A minibinder against the DUF4878 protein of Methanofollis fontis

A tryptophan on a beta strand marks one side of this site, which runs across a largely hydrophobic sheet bordered by helices and acidic side chains. The target is a DUF4878 domain-containing protein from Methanofollis fontis, possibly a single domain of it, and the binder is a helical miniprotein of 92 residues.

Target sequence: MNEDAIWDLLSADAQSKESKDSIYNTIYGIYSQGTKPYDYEITNIDETGAKAIVYVSIKSKVQGYKITSDLEVPFVFEDETWKIDDFVVLI

Starting binder: MSKKDKKKLKKLRKELEKIEENPKLFEEFLDKLNDFYSKLSKKEGLKGLSVEARARAFLFRISYAMGEYEDGEYFKKEKEEILKEIDERLSQ

This is the structural model for those sequences.
Amino acid sequence: MNEDAIWDLLSADAQSKESKDSIYNTIYGIYSQGTKPYDYEITNIDETGAKAIVYVSIKSKVQGYKITSDLEVPFVFEDETWKIDDFVVLI
Amino acid sequence: MSKKDKKKLKKLRKELEKIEENPKLFEEFLDKLNDFYSKLSKKEGLKGLSVEARARAFLFRISYAMGEYEDGEYFKKEKEEILKEIDERLSQ
């Protein structure tokens, strides 16, 4: 599990709400429930100033059934790059 | 997109074609692509390009953290999607 790489993508505000352990437990929890993402697509991007929302459609298999989840991933421009401004779990 | 920008993007495309399944090399490539798109978006007033490349890096790292990188199908699919997006931009 490479939660350090995910941690580095988070904004300072997102990091204040999480820990590396909380990120690990969230990801491990999804994996242990048998959720297997097999496709994702960025469907839209709303960028305004130093903030953006990236819309992602995720296709997963859960116990043999295919599901589609739609997520909104917030970004903020911070320290000369785009950072994830809230840790959003992708299924 | 200028002729110089198209030439740079074609070079990035060739680099991506040669990258085999190696998470570190792929992440390094995504950073280069993000840098290119960041400069392009500033030059042409386009929004979304840099944050899109960063979002792909995040999605790839989530998949890598979940162990999906051991299934070569996921890497192959992501690489093909990026090649397709590059080709679409080169055709403009």

Every structure here is a model, and every gain, loss or tie in binding is computed rather than measured. The starting design, our first lead, lays its third helix along the site, with Val51, Ala55, Phe58 and Leu59 against nonpolar target residues. Each mutant is built on the current lead and compared with it.

We begin with p.Glu52Asp/p.Lys77Tyr. The binder's Glu52 rests on target Ile45, and its Lys77 forms a salt bridge with target Asp39. Compared with the lead, the pair produces looser predicted binding. The mutant has no reliable pose, so its contacts cannot be read. A shorter acid and the loss of a charge partner could each contribute, and neither replacement is kept.

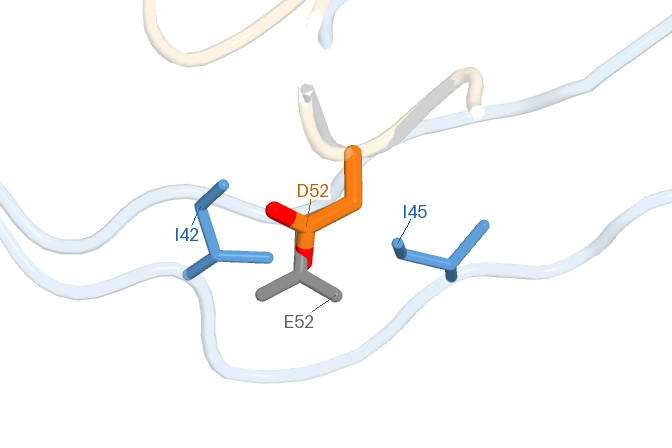
The p.Glu52Asp replacement with target Ile42 and Ile45; in the close-ups the old side chain is gray, the new one orange and target residues blue. These views use one predicted model apiece and draw its polar contacts as dashes; the text follows the consensus of the predictions, so the two can differ.

With p.Glu52Lys, the same glutamate on target Ile45 becomes a base. This binder is predicted to bind more strongly. The lysine lies against both Ile42 and Ile45 of the target. Its methylene chain probably suits the isoleucines, and a positive charge may be more comfortable on this acidic stretch, although no salt bridge appears. It becomes the current lead.

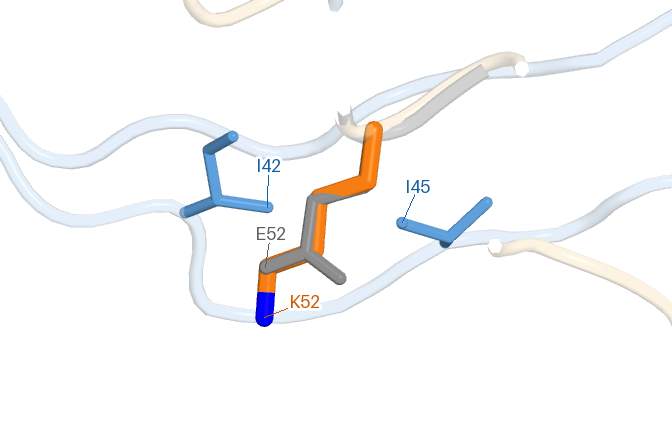
The p.Glu52Lys replacement with target Ile42 and Ile45.

In p.Leu59Lys/p.Ala65Arg, we replace a leucine seated on target Tyr40, Ile42 and Val56, and an alanine that grazes target Met1 and Ile27. Together they give a predicted affinity that is badly compromised. Lys59 holds only Tyr40, Arg65 just reaches Met1, and the binder's Met66 leaves target Ile30 and Pro37. A charge in the leucine's hydrophobic seat is a plausible cause, but the arginine may share the blame.

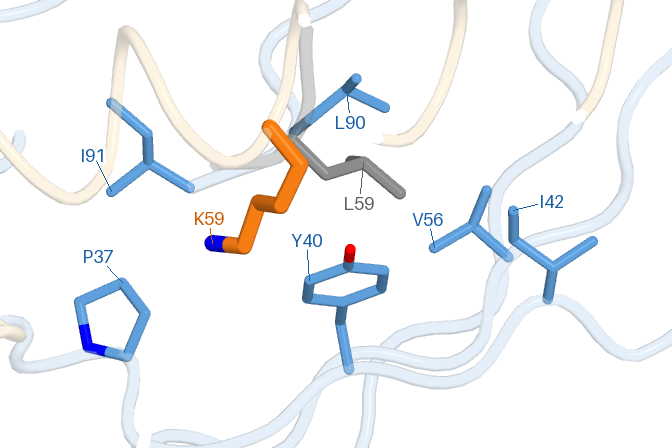
The p.Leu59Lys replacement with target Pro37, Tyr40, Ile42, Val56, Leu90 and Ile91.

Ser63, on the binder's third helix, makes only glancing contact with target Tyr40. Carrying p.Ser63Phe, the binder is expected to attach far more firmly. The ring covers target Pro37, Tyr38, Asp39 and Tyr40, apparently filling space the serine left empty. Elsewhere, binder Lys47 and Gly48 release target Glu47, while Ser38 and Ser41 on the second helix form hydrogen bonds to target Glu80. The lead now carries Lys52 and Phe63.

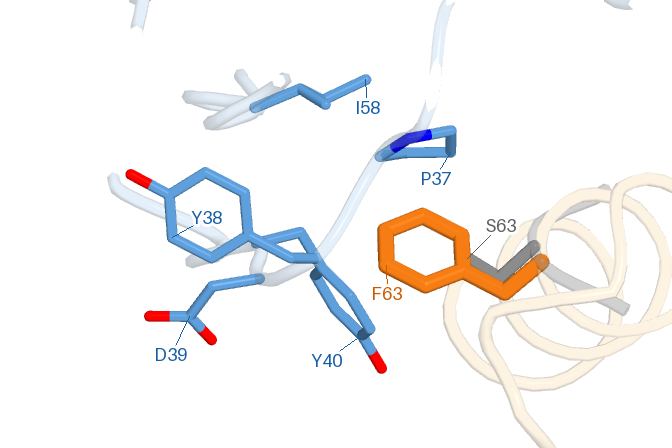
The p.Ser63Phe replacement with target Pro37, Tyr38, Asp39, Tyr40 and Ile58.

The binder's Arg56 lies against target Tyr40 and hydrogen-bonds to it. Following p.Arg56His, the binder should bind much less tightly. Histidine keeps both interactions and adds target Ile42, so the local contacts do not explain the drop. Farther off, the binder returns to target Glu47 while its Asn34 and Ser38 lose target Thr81 and Glu80, which suggests a shift of the whole pose.

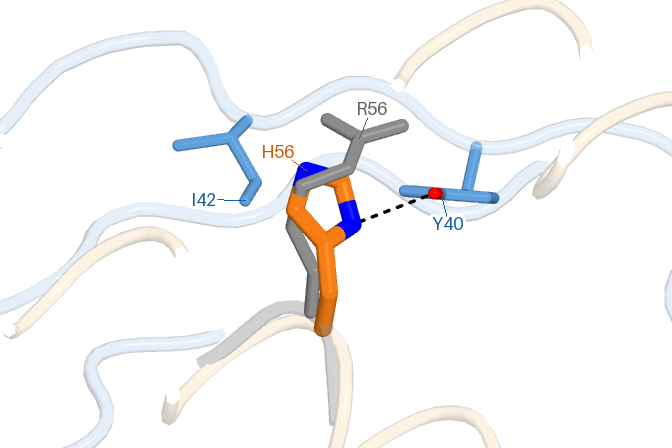
The p.Arg56His replacement with target Tyr40 and Ile42.

Glu27, on the binder's second helix, brushes target Asn2 and Ala5. Compared with the current lead, p.Glu27Gln produces roughly equivalent predicted binding. The amide hydrogen-bonds to Asn2, but binder Tyr64 loses its contact with that same residue. This looks like an even exchange at the rim, and the lead stays as it is.

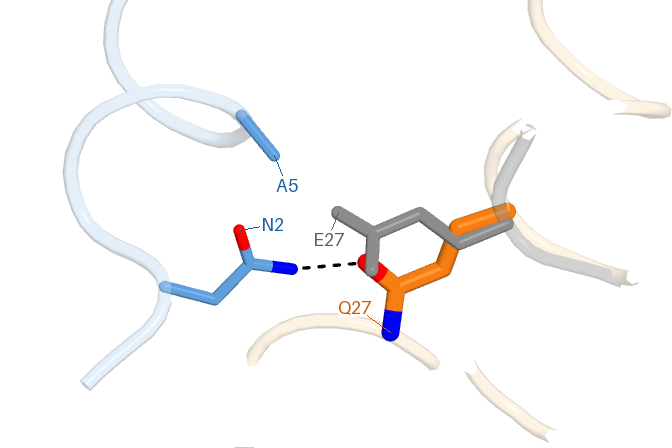
The p.Glu27Gln replacement with target Asn2 and Ala5.

Now consider p.Lys42Leu, at a binder lysine that leans on target Glu80. This mutant is predicted to bind more weakly. The leucine finds no lasting partner, and binder Ser38 and Ser41 also lose Glu80, while the contacts with target Glu47 return. A basic side chain beside the acidic loop probably helps keep the second helix in place.

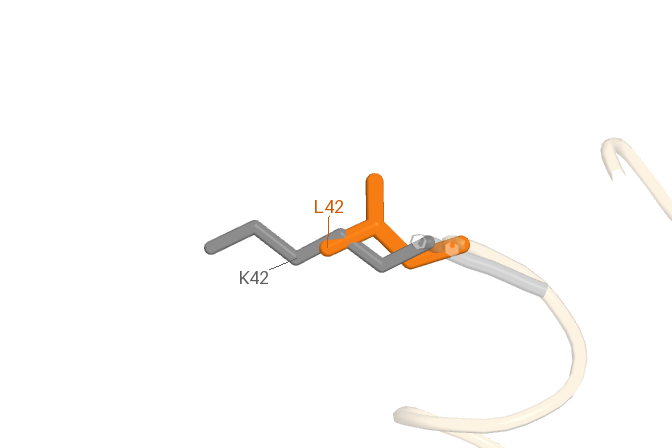
The p.Lys42Leu replacement, with the old binder laid onto the new pose and no target residue near enough to draw.

The pair p.Phe58Arg/p.Ala65Val changes a ring nestled among target Leu9, Ile84 and Phe87, and an alanine just within reach of target Asn2 and Ile27. The resulting computed affinity is severely reduced. Arg58 loses Phe87, touches Phe75 and hydrogen-bonds to Thr81 and the Trp82 backbone, while Val65 meets target Ile6. Binder Asn34 and Ser38 lose their partners. I suspect the new hydrogen bonds cannot pay for a charge in a nonpolar pocket, though the valine's part is unresolved.

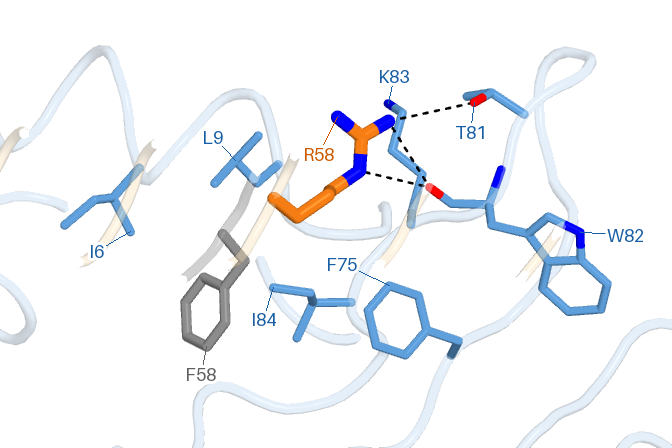
The p.Phe58Arg replacement with target Ile6, Leu9, Phe75, Thr81, Trp82, Lys83 and Ile84.

Ser50, in the binder loop before the third helix, skims target Trp82. With p.Ser50Met, the binder is expected to attach far less firmly. The methionine does reach target Phe77, Thr81 and Trp82, but binder Asn34 and Ser38 come away from Thr81 and Glu80. The extra bulk may wedge the second helix off the target, so more local contact need not mean a better interface.

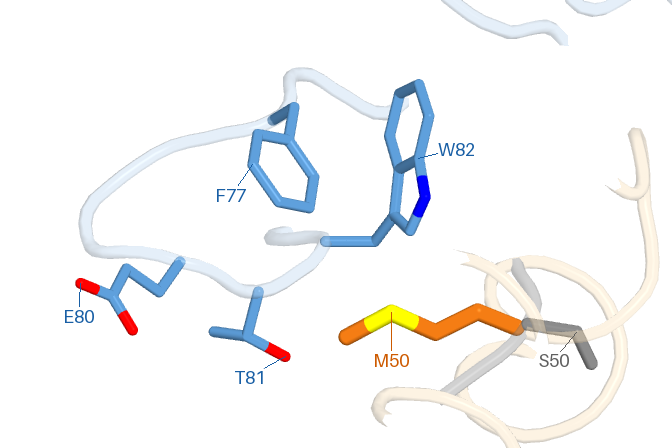
The p.Ser50Met replacement with target Phe77, Glu80, Thr81 and Trp82.

In p.Leu49Lys/p.Leu59Gln, one binder leucine lies at the edge of target Trp82 and the other sits on target Tyr40 and Val56. Following these replacements, modelled binding is much less tight. Lys49 has no stable contact, and Gln59 keeps Tyr40 but trades Val56 for Leu90. Binder Ser38 and Ser41 lose target Glu80, although Lys42 forms a salt bridge with it. A polar residue at 59 again accompanies a large loss, again with a second replacement clouding the cause.

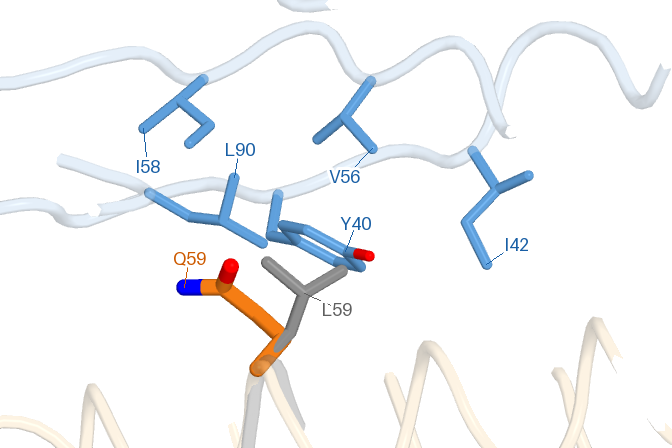
The p.Leu59Gln replacement with target Tyr40, Ile42, Val56, Ile58 and Leu90.

The mutant p.Glu27Asp/p.Lys47Pro alters the glutamate near target Asn2 and Ala5, and a loop lysine that by now has no regular target contact. Against the current lead, it produces tighter predicted binding. Asp27 remains peripheral, and Pro47 has no steady partner. However, binder Arg61 moves from target Leu9 to Ile6 and hydrogen-bonds to the Ala5 backbone, and binder Ile62 gains target Ile27. The effect seems indirect, perhaps a stiffer loop or a small settling of the helices, and neither replacement can be credited alone. Both join the lead.

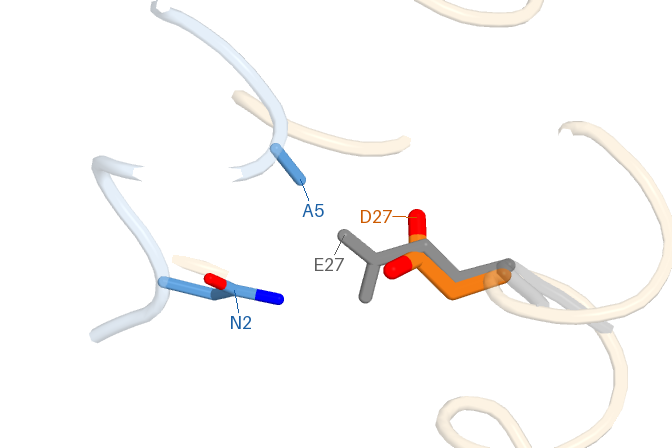
The p.Glu27Asp replacement with target Asn2 and Ala5.

The binder's Arg54 lies on target Trp82 and hydrogen-bonds to its backbone and to Thr81. We evaluate p.Arg54Leu, and this binder is predicted to bind far more weakly. Leucine touches target Phe75 and Trp82 but can make neither hydrogen bond, and binder Asn34 and Ser38 lose Thr81 and Glu80. The arginine's polar tip probably anchors this corner in a way that hydrophobic contact cannot.

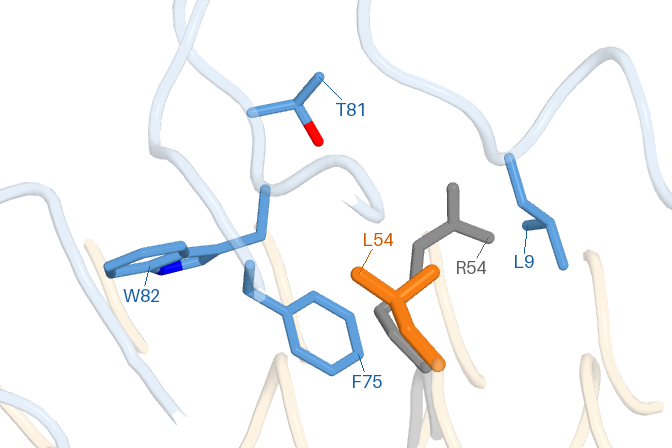
The p.Arg54Leu replacement with target Leu9, Phe75, Thr81 and Trp82.

In p.Arg54Leu/p.Met66Gln, that replacement is combined with one at a methionine covering target Ile27, Ile30 and Pro37. The predicted affinity is again heavily compromised. Leu54 spreads over target Leu9, Phe75, Trp82 and Lys83, while Gln66 leaves the nonpolar patch for Met1 and the Asn2 backbone. Since the leucine alone is so costly, we learn little about the glutamine beyond its failure to compensate.

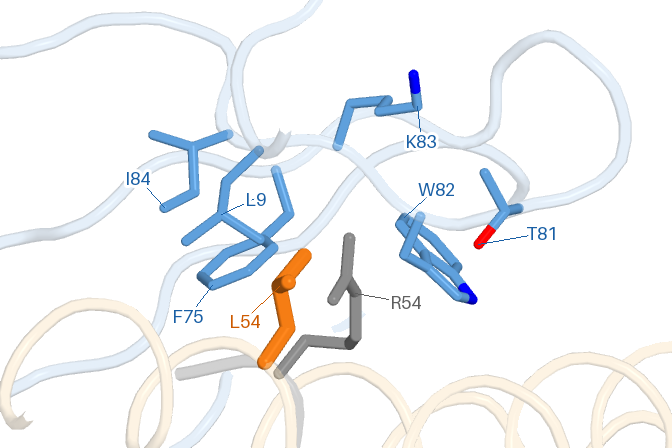
The p.Arg54Leu replacement, here alongside p.Met66Gln, with target Leu9, Phe75, Thr81, Trp82, Lys83 and Ile84.

With p.Arg56Trp we return to the arginine that rests on and hydrogen-bonds to target Tyr40. Carrying it, the binder should attach about as firmly as the lead. The indole contacts Tyr40 and Ile42 without the hydrogen bond, so that bond appears dispensable, all the more as histidine kept it and fared badly. A large side chain may matter more here. The lead retains arginine.

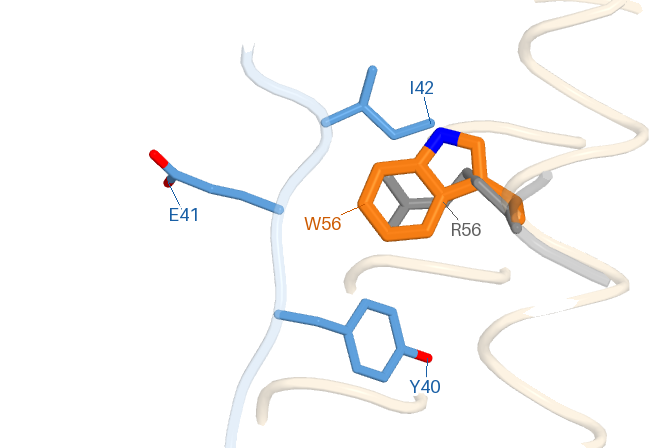
The p.Arg56Trp replacement with target Tyr40, Glu41 and Ile42.

The pair p.Arg54Ser/p.Tyr74Thr removes the arginine bonded to target Thr81 and Trp82, along with a fourth-helix tyrosine that no longer holds the target. The binder is then expected to bind much less tightly. Ser54 touches target Phe75 and Trp82 without the hydrogen bonds, Thr74 grazes target Tyr38, and binder Ser41 loses Glu80. This fits a need for the arginine's reach, although the threonine may contribute.

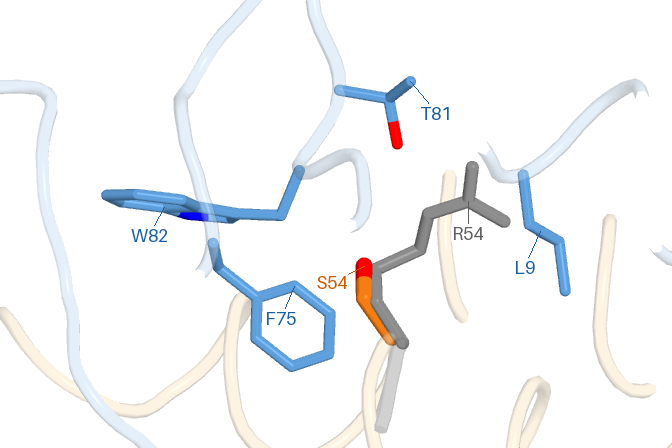
The p.Arg54Ser replacement with target Leu9, Phe75, Thr81 and Trp82.

The binder's Leu59 still sits on target Tyr40 and Val56. Compared with the current lead, p.Leu59Met produces essentially equivalent predicted binding. Methionine preserves both contacts and adds target Ile58. Set beside the lysine and glutamine mutants, this suggests that the position needs hydrophobicity more than an exact shape. Leucine stays.

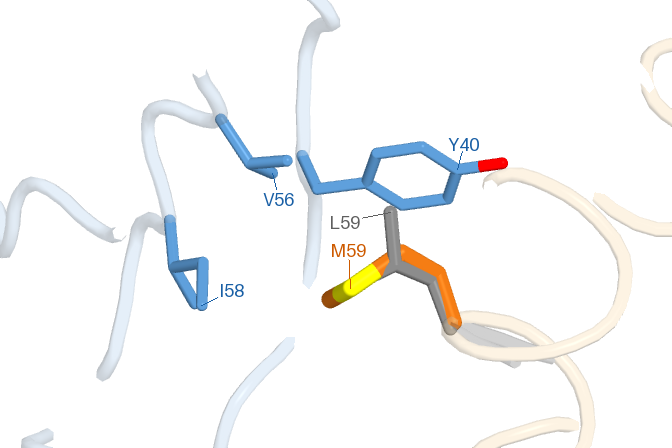
The p.Leu59Met replacement with target Tyr40, Val56 and Ile58.

The best design is therefore p.Glu27Asp/p.Lys47Pro/p.Glu52Lys/p.Ser63Phe. It has a confidently modelled interface and is predicted to bind far better than the starting design.

Final binder: MSKKDKKKLKKLRKELEKIEENPKLFDEFLDKLNDFYSKLSKKEGLPGLSVKARARAFLFRIFYAMGEYEDGEYFKKEKEEILKEIDERLSQ

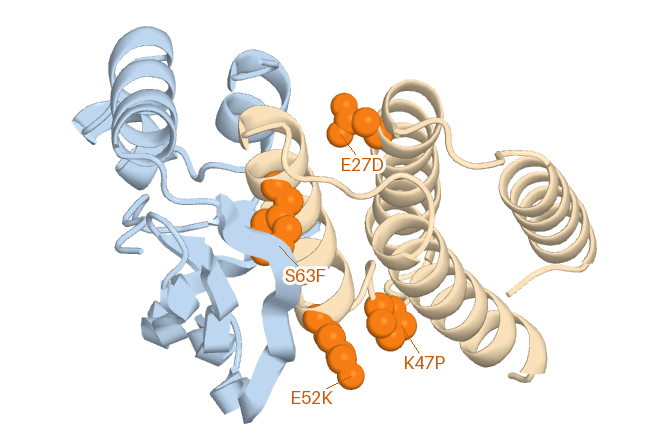
The whole final complex, with the target pale blue, the binder pale orange and side chains that differ from the start as orange spheres.

For this target, the predictions favor a helix with a nonpolar face. Binder Val51 and Ala55 sit on target Val54 and Phe75, Phe58 among Leu9, Ile84 and Phe87, leucine or methionine at 59 on Tyr40 and Val56, and Ile62 and Met66 on Ile27. Not all of these were tested singly. The clearest gain comes from an aromatic ring at 63, covering target Pro37 to Tyr40.

Around that core, the models prefer lysine at 52, arginine or tryptophan at 56, and arginine at 54 to hydrogen-bond with target Thr81 and Trp82. Binder Asn34, Ser38, Ser41 and Lys42 provide a polar hold on target Glu80 and Thr81, and Asp27 and Pro47 are favored as a pair. They argue against replacing Arg54, and against leucine at 42, bulk at 50, histidine at 56 and, less certainly, polar or charged residues at 58 and 59. New local contacts are a poor bargain in these models when the second helix loses its hold on the target's Glu80 loop.